Target, eukaryotic translation initiation factor 4E from Blastocystis: MESQEENFHVLENKWVLSEQYYIENKTDRLKGYENSFEKLCVIGTVETFWCFWKQIPAIADVFFDGTEKIVERTDTSNSSTLVRKCRIIGQCIFKEGIEPKYEDPNNEKGGHLMCVFSKEDHDTLSIFWECVVISLIGESLDNGNNITGARVIDKSNISNNQINYRVEIWFRNWEDEAFKASLLAETEKLLQLCGCTSAKTSIETNDYSKWMTKESK

Starting binder: MSEEVKEMLKLHARAVALRFQLRRRAGEEEKKEIEDLVEEYEKARDGFDLEGMKEVVSKSEKLLAKL

Computed backbone of the complex, before any changes:
């Protein structure tokens, strides 16, 4: 029996790595491209993960840090060679089959752990994000299949030069208090390991009905 | 997913944090040594050599203690 395991090391789940960007060109925004998501790859083995991860820039290098970073994306679909100017404002990694949004059935009754970063944490953000991604694909934050994915987001206000980044770890079971406590504890260990000394954490529901009820009162 | 894969990924999280701390603290004279350690680590990682990865992590910890 020929073993493929000697060359490829299979992960527990397949994960979809996606990129989120804001389109600077006014004409392209009028076409509805303003906060587009683009799927980068599907990751099912350790080897595939390293291959893709090594090719993409560290997320802190493309986020606003006092200077806006504009990249050019070539759209080659349908023999079109459109070049778009855009800013990368996020990245996410979610289990295959789960969309990175509240409306997905796997997310809608869950929540997320949010980590908020400021200017002082710019140089450690990419380290922490890589540790989160590694912990997701390695299943080290979850032994009960609760985690659905994670996001890193540039929430900076460019016009006010206010630097603000977020990392979110999403999960299915809002009512599982033991899991939420464990996730927070393990994530704080990662923050300490990475030197993210000013990051602030909170656990928030994904459930829009709870948000609307709370705000209306 | 094997226990070896789980161990490899946990070890990598530690290695990434060490690499960052070394690069932040290093002067010009340490830059070559750090990048040689990174290269050695990446070869061990890409070859799924857990013992090689552990060895580089240990060397990295010792170097960091000197800085």
């Amino acid at each position: 029996m020929e073993s493929q395991e000697e060359n490829f090391h299979v992960l527990e789940n397949k994960w979809v790595l996606s990129e989120q960007y804001y389109i600077e060109n006014k004409t392209d925004r009028l076409k509805g491209y303003e906060n587009s998501f683009e799927k980068l790859c599907v990751i099912g083995t350790v080897e595939t993960f390293w291959c893709f991860w090594k090719q993409i820039p560290a997320i802190a290098d493309v986020f606003f840090d006092g200077t806006e970073k504009i990249v050019e994306r070539t759209d080659t679909s349908n023999s079109s060679t459109l070049v778009r100017k855009c800013r990368i404002i996020g990245q996410c990694i979610f289990k295959e089959g789960i969309e990175p949004k509240y409306e997905d059935p796997n997310n809608e009754k869950g929540g997320h752990l949010m980590c908020v970063f400021s200017k002082e944490d710019h140089d450690t953000l990419s380290i922490f994000w890589e540790c989160v991604v590694i912990s997701l694909i390695g299943e080290s934050l979850d032994n009960g299949n609760n985690i659905t994915g994670a996001r890193v987001i540039d929430k900076s206000n460019i016009s006010n030069n206010q630097i603000n980044y977020r990392v979110e770890i999403w999960f299915r079971n809002w009512e599982d208090e033991a899991f939420k406590a464990s996730l927070l504890a393990e994530t704080e260990k990662l923050l300490q390991l990475c030197g993210c000394t000013s990051a602030k954490t909170s656990i928030e529901t994904n459930d829009y009905s709870k948000w609307m009820t709370k705000e209306s009162k | 997913m094997s226990e070896e894969v789980k161990e490899m990924l946990k070890l990598h999280a530690r290695a990434v944090a060490l690499r960052f701390q070394l690069r932040r603290r290093a002067g010009e004279e340490e830059k070559k040594e750090i990048e040689d350690l990174v290269e050695e680590y990446e070869k061990a990682r890409d070859g799924f050599d857990l013992e090689g990865m552990k060895e580089v992590v240990s060397k990295s910890e010792k170097l960091l203690a000197k800085l």

All structures and all reported gains, losses and neutral effects were computational estimates, not measurements.

## Mutant 1

After M8Q+V16A, the binder showed about the same predicted affinity as the starting design, which remained the current lead. In helix 1, Q8 exchanged methionine's packing on target V46 and W50 for a hydrogen bond to W50, while the smaller A16 only grazed target I127 and E130. The new bond may have offset the lost packing.

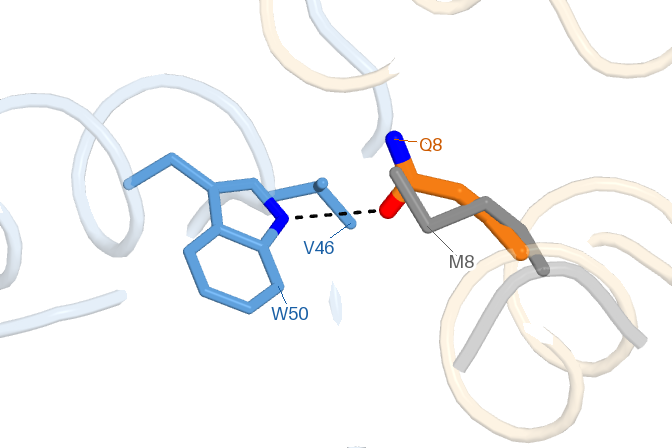
M8Q near target V46 and W50, with the old side chain gray, the new one orange and target residues blue. Dashes in these pictures mark polar contacts in a single prediction; the discussion ignores those that don't recur across predictions.

## Mutant 2

The L9R+A17E variant was predicted to perform far worse than the current lead. In helix 1, L9 had rested on target I134, I137 and G138. In a shifted pose, R9 kept I134, reached target C131 and L190, and hydrogen-bonded to S135 and S140. E17 lost alanine's contact with target L193. Charged groups probably suited these nonpolar sites poorly.

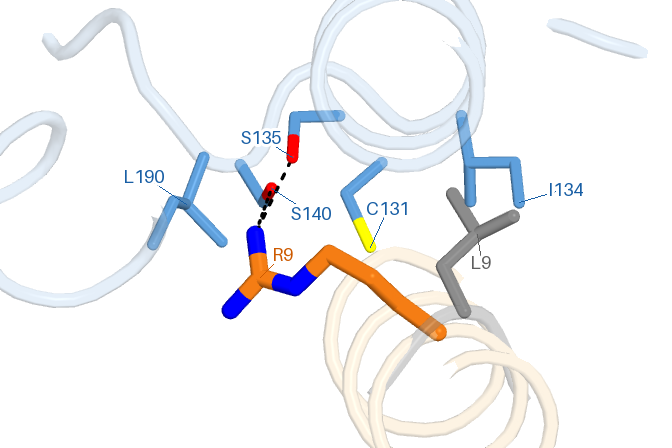
L9R near target C131, I134, S135, S140 and L190, with the old binder overlaid on the new pose.

## Mutant 3

H12N+F20V lowered predicted binding relative to the current lead. Both edits lay in helix 1. N12 still packed against target W50 and I134 but lacked histidine's hydrogen bond to E130. V20 retained target I127 but, being shorter than phenylalanine, lost T124. Either loss could have contributed.

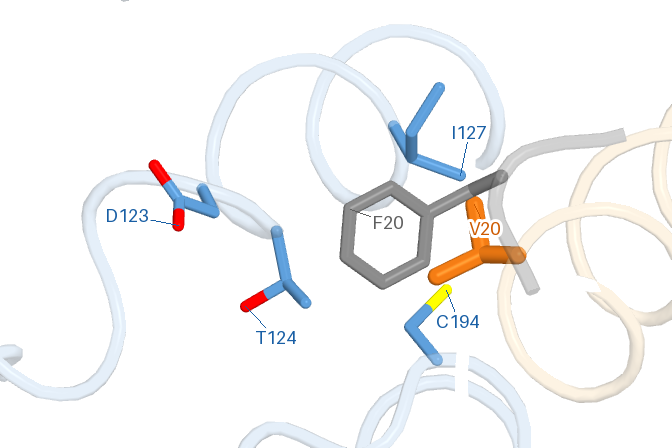
F20V near target D123, T124, I127 and C194.

## Mutant 4

Under L9Y+R14M, computed affinity fell below that of the current lead. Y9 kept leucine's contacts and added target V46, F49 and W50, while helix 1 position 14 stayed at the fringe of target L193. The contacts did not explain the decline, although the bulky, hydroxyl-bearing ring may have fitted less comfortably.

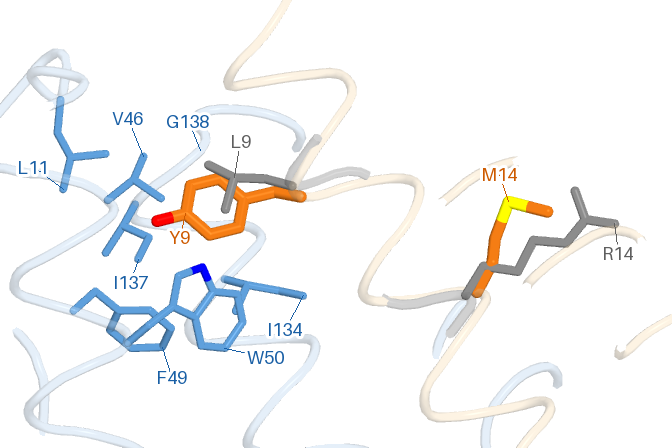
L9Y+R14M with target L11, V46, F49, W50, I134, I137 and G138.

## Mutant 5

In mutant I34A+F48M, predicted binding was enhanced, and both edits were carried forward in the current lead. Helix 2 position 34 had no stable target contact before or after. In the binder's loop, F48 had packed on target H9, whereas M48 also reached V46 and W50. Binder L9 gained target V46, though M8 lost it and H12 lost its bond to target E130. Flexible methionine plausibly fitted this patch better, but its effect was not isolated.

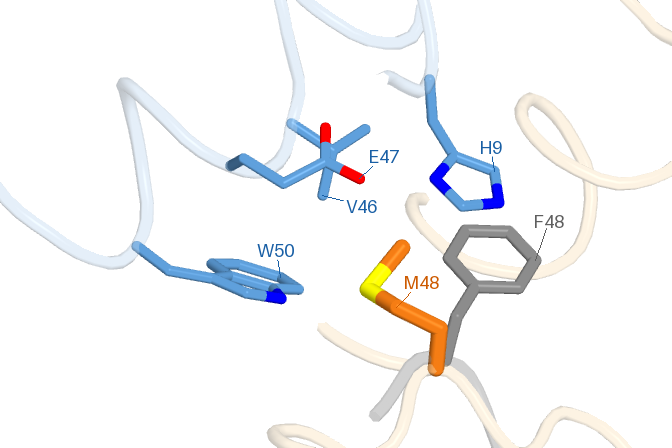
F48M near target H9, V46, E47 and W50.

## Mutant 6

After V16W+A17Y, the binder showed a large loss in predicted affinity relative to the current lead. V16, by then resting on target E130 and C131, gave way to a tryptophan that contacted I127 and hydrogen-bonded to E130. Y17 kept target L193 but lost C194, and binder Q21 lost its hydrogen bond to the L193 backbone. Adjacent large rings may have crowded this stretch.

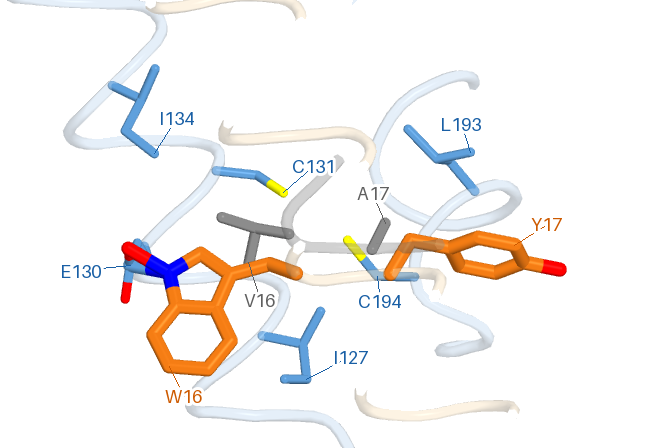
V16W+A17Y near target I127, E130, C131, I134, L193 and C194.

## Mutant 7

The L9V+R14N variant performed far worse than the current lead in the predictions. V9 kept target I134 and G138 but lost V46 and I137, and binder A13 lost target I134. Position 14 remained peripheral. Valine's shorter reach and weaker helix preference were plausible causes.

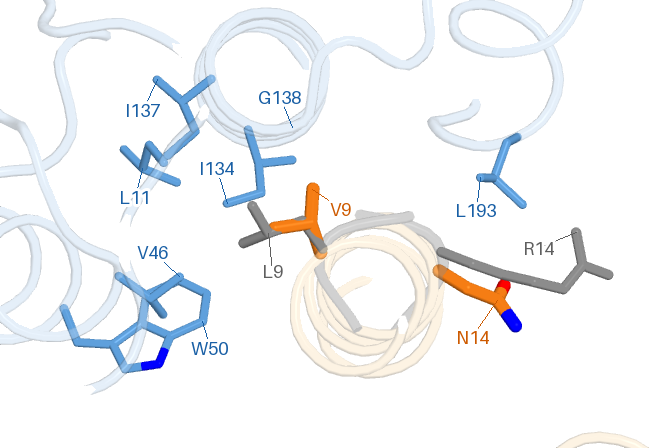
L9V+R14N with target L11, V46, W50, I134, I137, G138 and L193.

## Mutant 8

A17F+Q21I reduced computed binding relative to the current lead. F17 contacted target L193 and C194, as alanine had, so its bulk brought no new partners. In helix 1, I21 could not replace glutamine's side-chain hydrogen bond to the target L193 backbone and made no lasting contact. Both edits may have been costly.

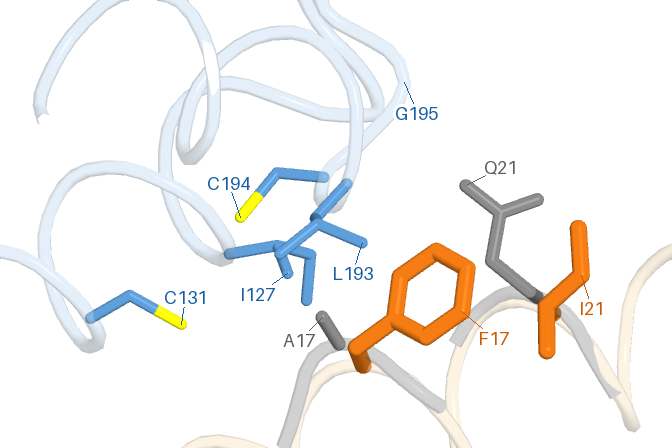
A17F+Q21I near target I127, C131, L193, C194 and G195.

## Mutant 9

Under L9Q+A17G, predicted affinity dropped far below that of the current lead. Q9 kept target I134 and hydrogen-bonded to S135 but gave up V46, I137 and G138. G17 lost target C194 and only brushed L193. The polar bond apparently could not compensate for lost packing, and glycine may also have loosened the helix.

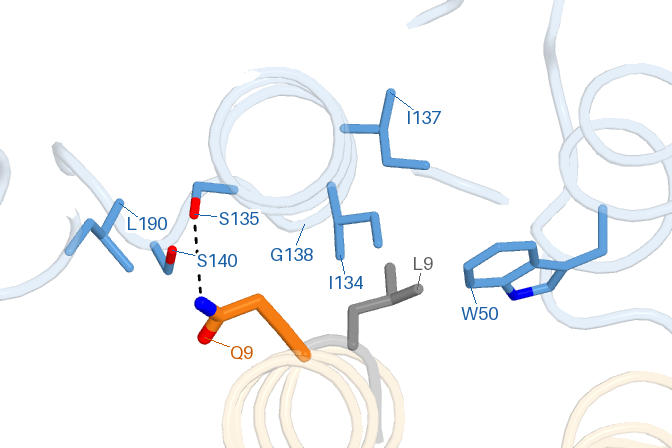
L9Q near target W50, I134, S135, I137, G138, S140 and L190.

## Mutant 10

In mutant F20A+R45F, predicted binding was roughly preserved, and the current lead was retained. A20 kept target I127 but lost D123 and T124. In helix 2, R45 had packed on target W50 close to the like-charged K54; F45 removed that charge and packed on both V46 and W50. A benefit there may have masked a cost at position 20.

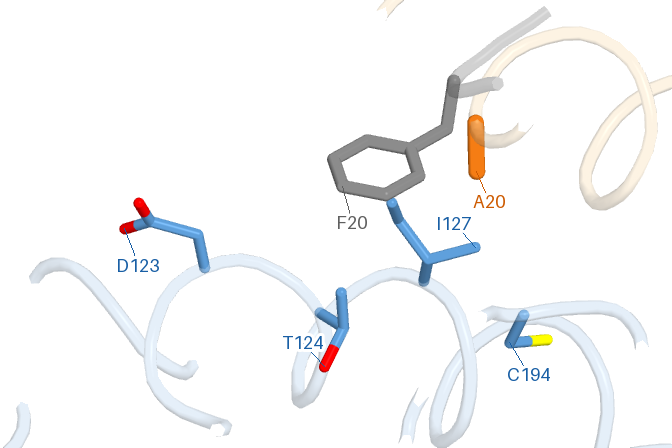
F20A near target D123, T124, I127 and C194.

## Mutant 11

After A13L+M48N, the binder showed lower predicted affinity than the current lead. In helix 1, L13 added target C131 to alanine's contact with I134. N48 kept target H9 and hydrogen-bonded to E47 but lost V46 and W50, and binder Q21 lost its bond to target L193. Nonpolar packing may have mattered more at position 48 than a hydrogen bond.

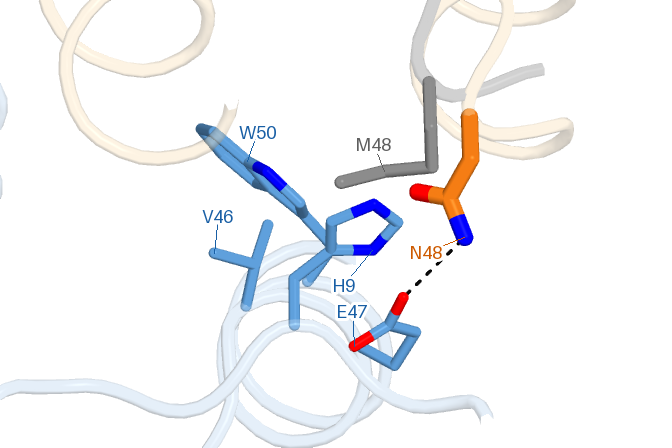
M48N near target H9, V46, E47 and W50.

## Mutant 12

The K6R+H12N variant was predicted to outperform the current lead and replaced it, carrying both edits forward. In helix 1, R6 skimmed target G138, as lysine had, and also E139. N12 preserved histidine's packing on target W50 and I134. Elsewhere, binder R19 formed a salt bridge with target E130, and V16 regained target I127. These indirect changes may have helped, but neither edit could be credited alone, and H12N had also featured in the weaker mutant 3.

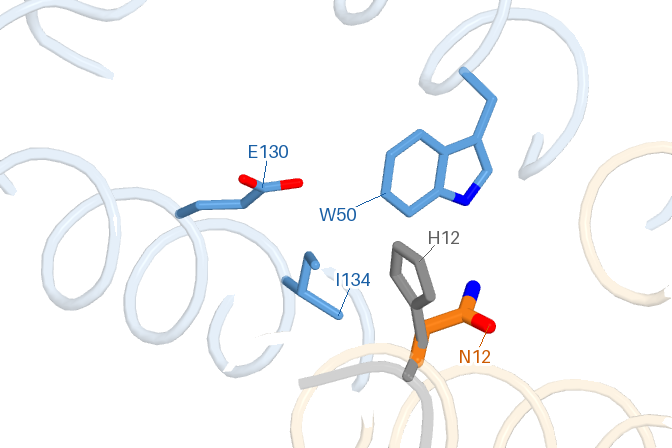
H12N near target W50, E130 and I134.

## Mutant 13

L9K+R19N sharply lowered predicted binding relative to the current lead. No reliable bound arrangement emerged, so new contacts could not be assigned. The edits put a charge where leucine had met target V46, I134, I137 and G138, and removed the helix 1 arginine paired with target E130. Either could have undermined the interface.

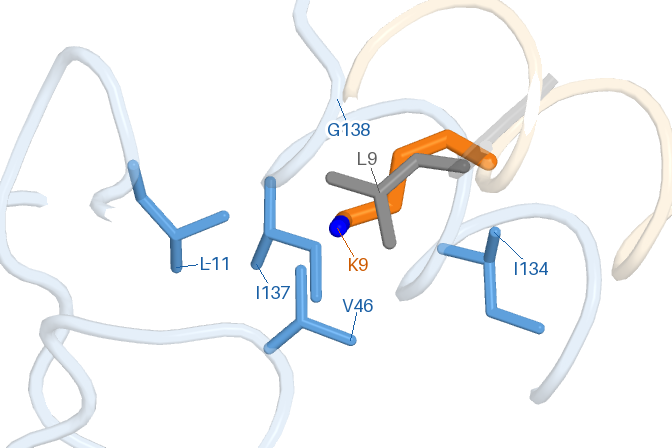
L9K with target L11, V46, I134, I137 and G138.

## Mutant 14

Under E4F+F20Q, computed affinity fell far below that of the current lead. In helix 1, F4 packed against target H9, which glutamate had scarcely reached. F20 had covered target T124, I127, C194 and G195, whereas Q20 kept only I127. Reduced coverage was a plausible cause, although mutant 10 had tolerated losing the ring when R45F accompanied it.

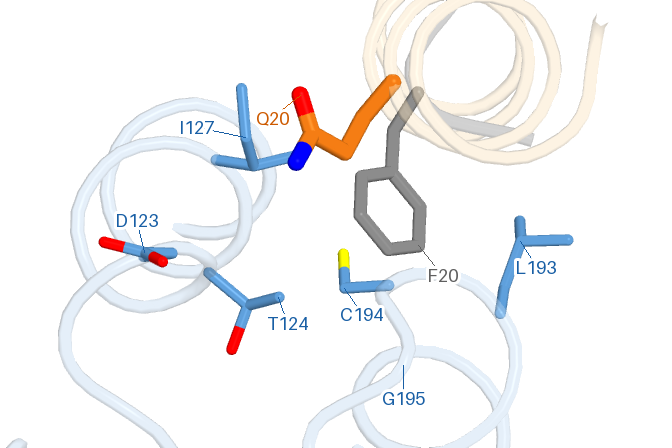
F20Q near target D123, T124, I127, L193, C194 and G195.

## Mutant 15

In mutant E4Q+A17K, predicted binding was diminished relative to the current lead. Position 4 stayed marginal to target H9, and K17 packed on target L193 as alanine had. The unchanged contacts offered no explanation, although a charge beside this nonpolar residue may have been unfavorable.

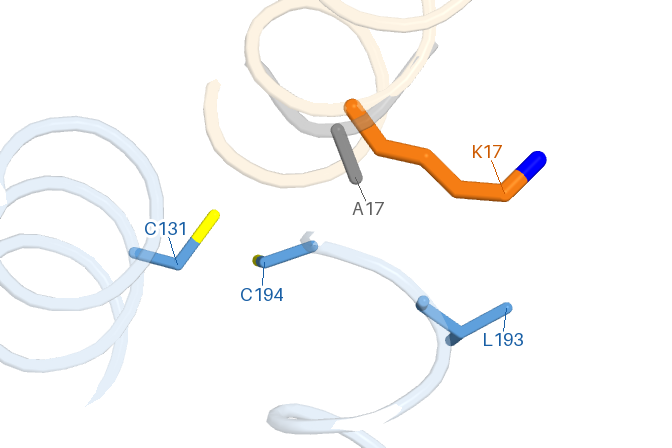
A17K near target C131, L193 and C194.

## Final design and target preferences

The best design was mutant 12, which carried K6R+H12N+I34A+F48M. It was predicted to bind far better than the starting design, with a confidently modelled interface.

Final binder: MSEEVREMLKLNARAVALRFQLRRRAGEEEKKEAEDLVEEYEKARDGMDLEGMKEVVSKSEKLLAKL

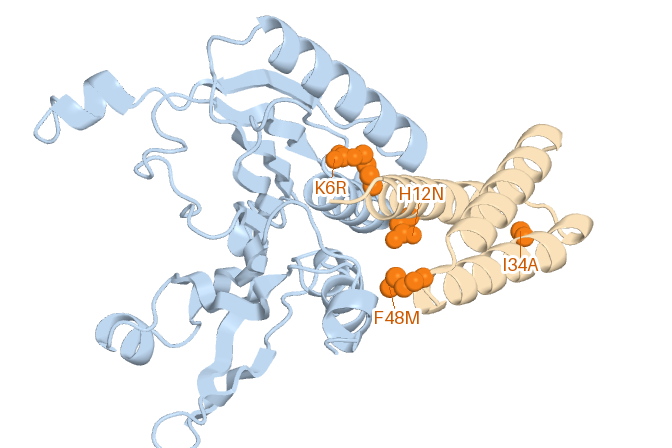
The final complex, with the target pale blue, the binder pale orange and side chains differing from the start as orange spheres.

The predictions favored a mostly nonpolar face on binder helix 1, with the caveat that every edit was tested in a pair. Leucine was preferred at position 9, against target V46, I134, I137 and G138; every mutant with a charged, polar, shorter or aromatic replacement fared worse. Alanine was likewise preferred at position 17, beside target L193, over glycine, rings or charges. Compact residues at positions 12, 13 and 16 lined the target surface around W50, I127 and I134. F20 covered target T124, I127, C194 and G195, and its removal was tolerated only alongside R45F.

Outside that helix, the predictions favored flexible, nonpolar methionine at position 48, near target H9 and V46. The favored design also retained polar links from binder R19 to target E130, from Q21 to the target L193 backbone and from D46 to target K54, while M1 packed near target L11 and made a backbone hydrogen bond to E12. The main changes to avoid were added bulk or charge at the close-fitting helix positions and the exchange of packing at positions 9 or 48 for hydrogen bonds.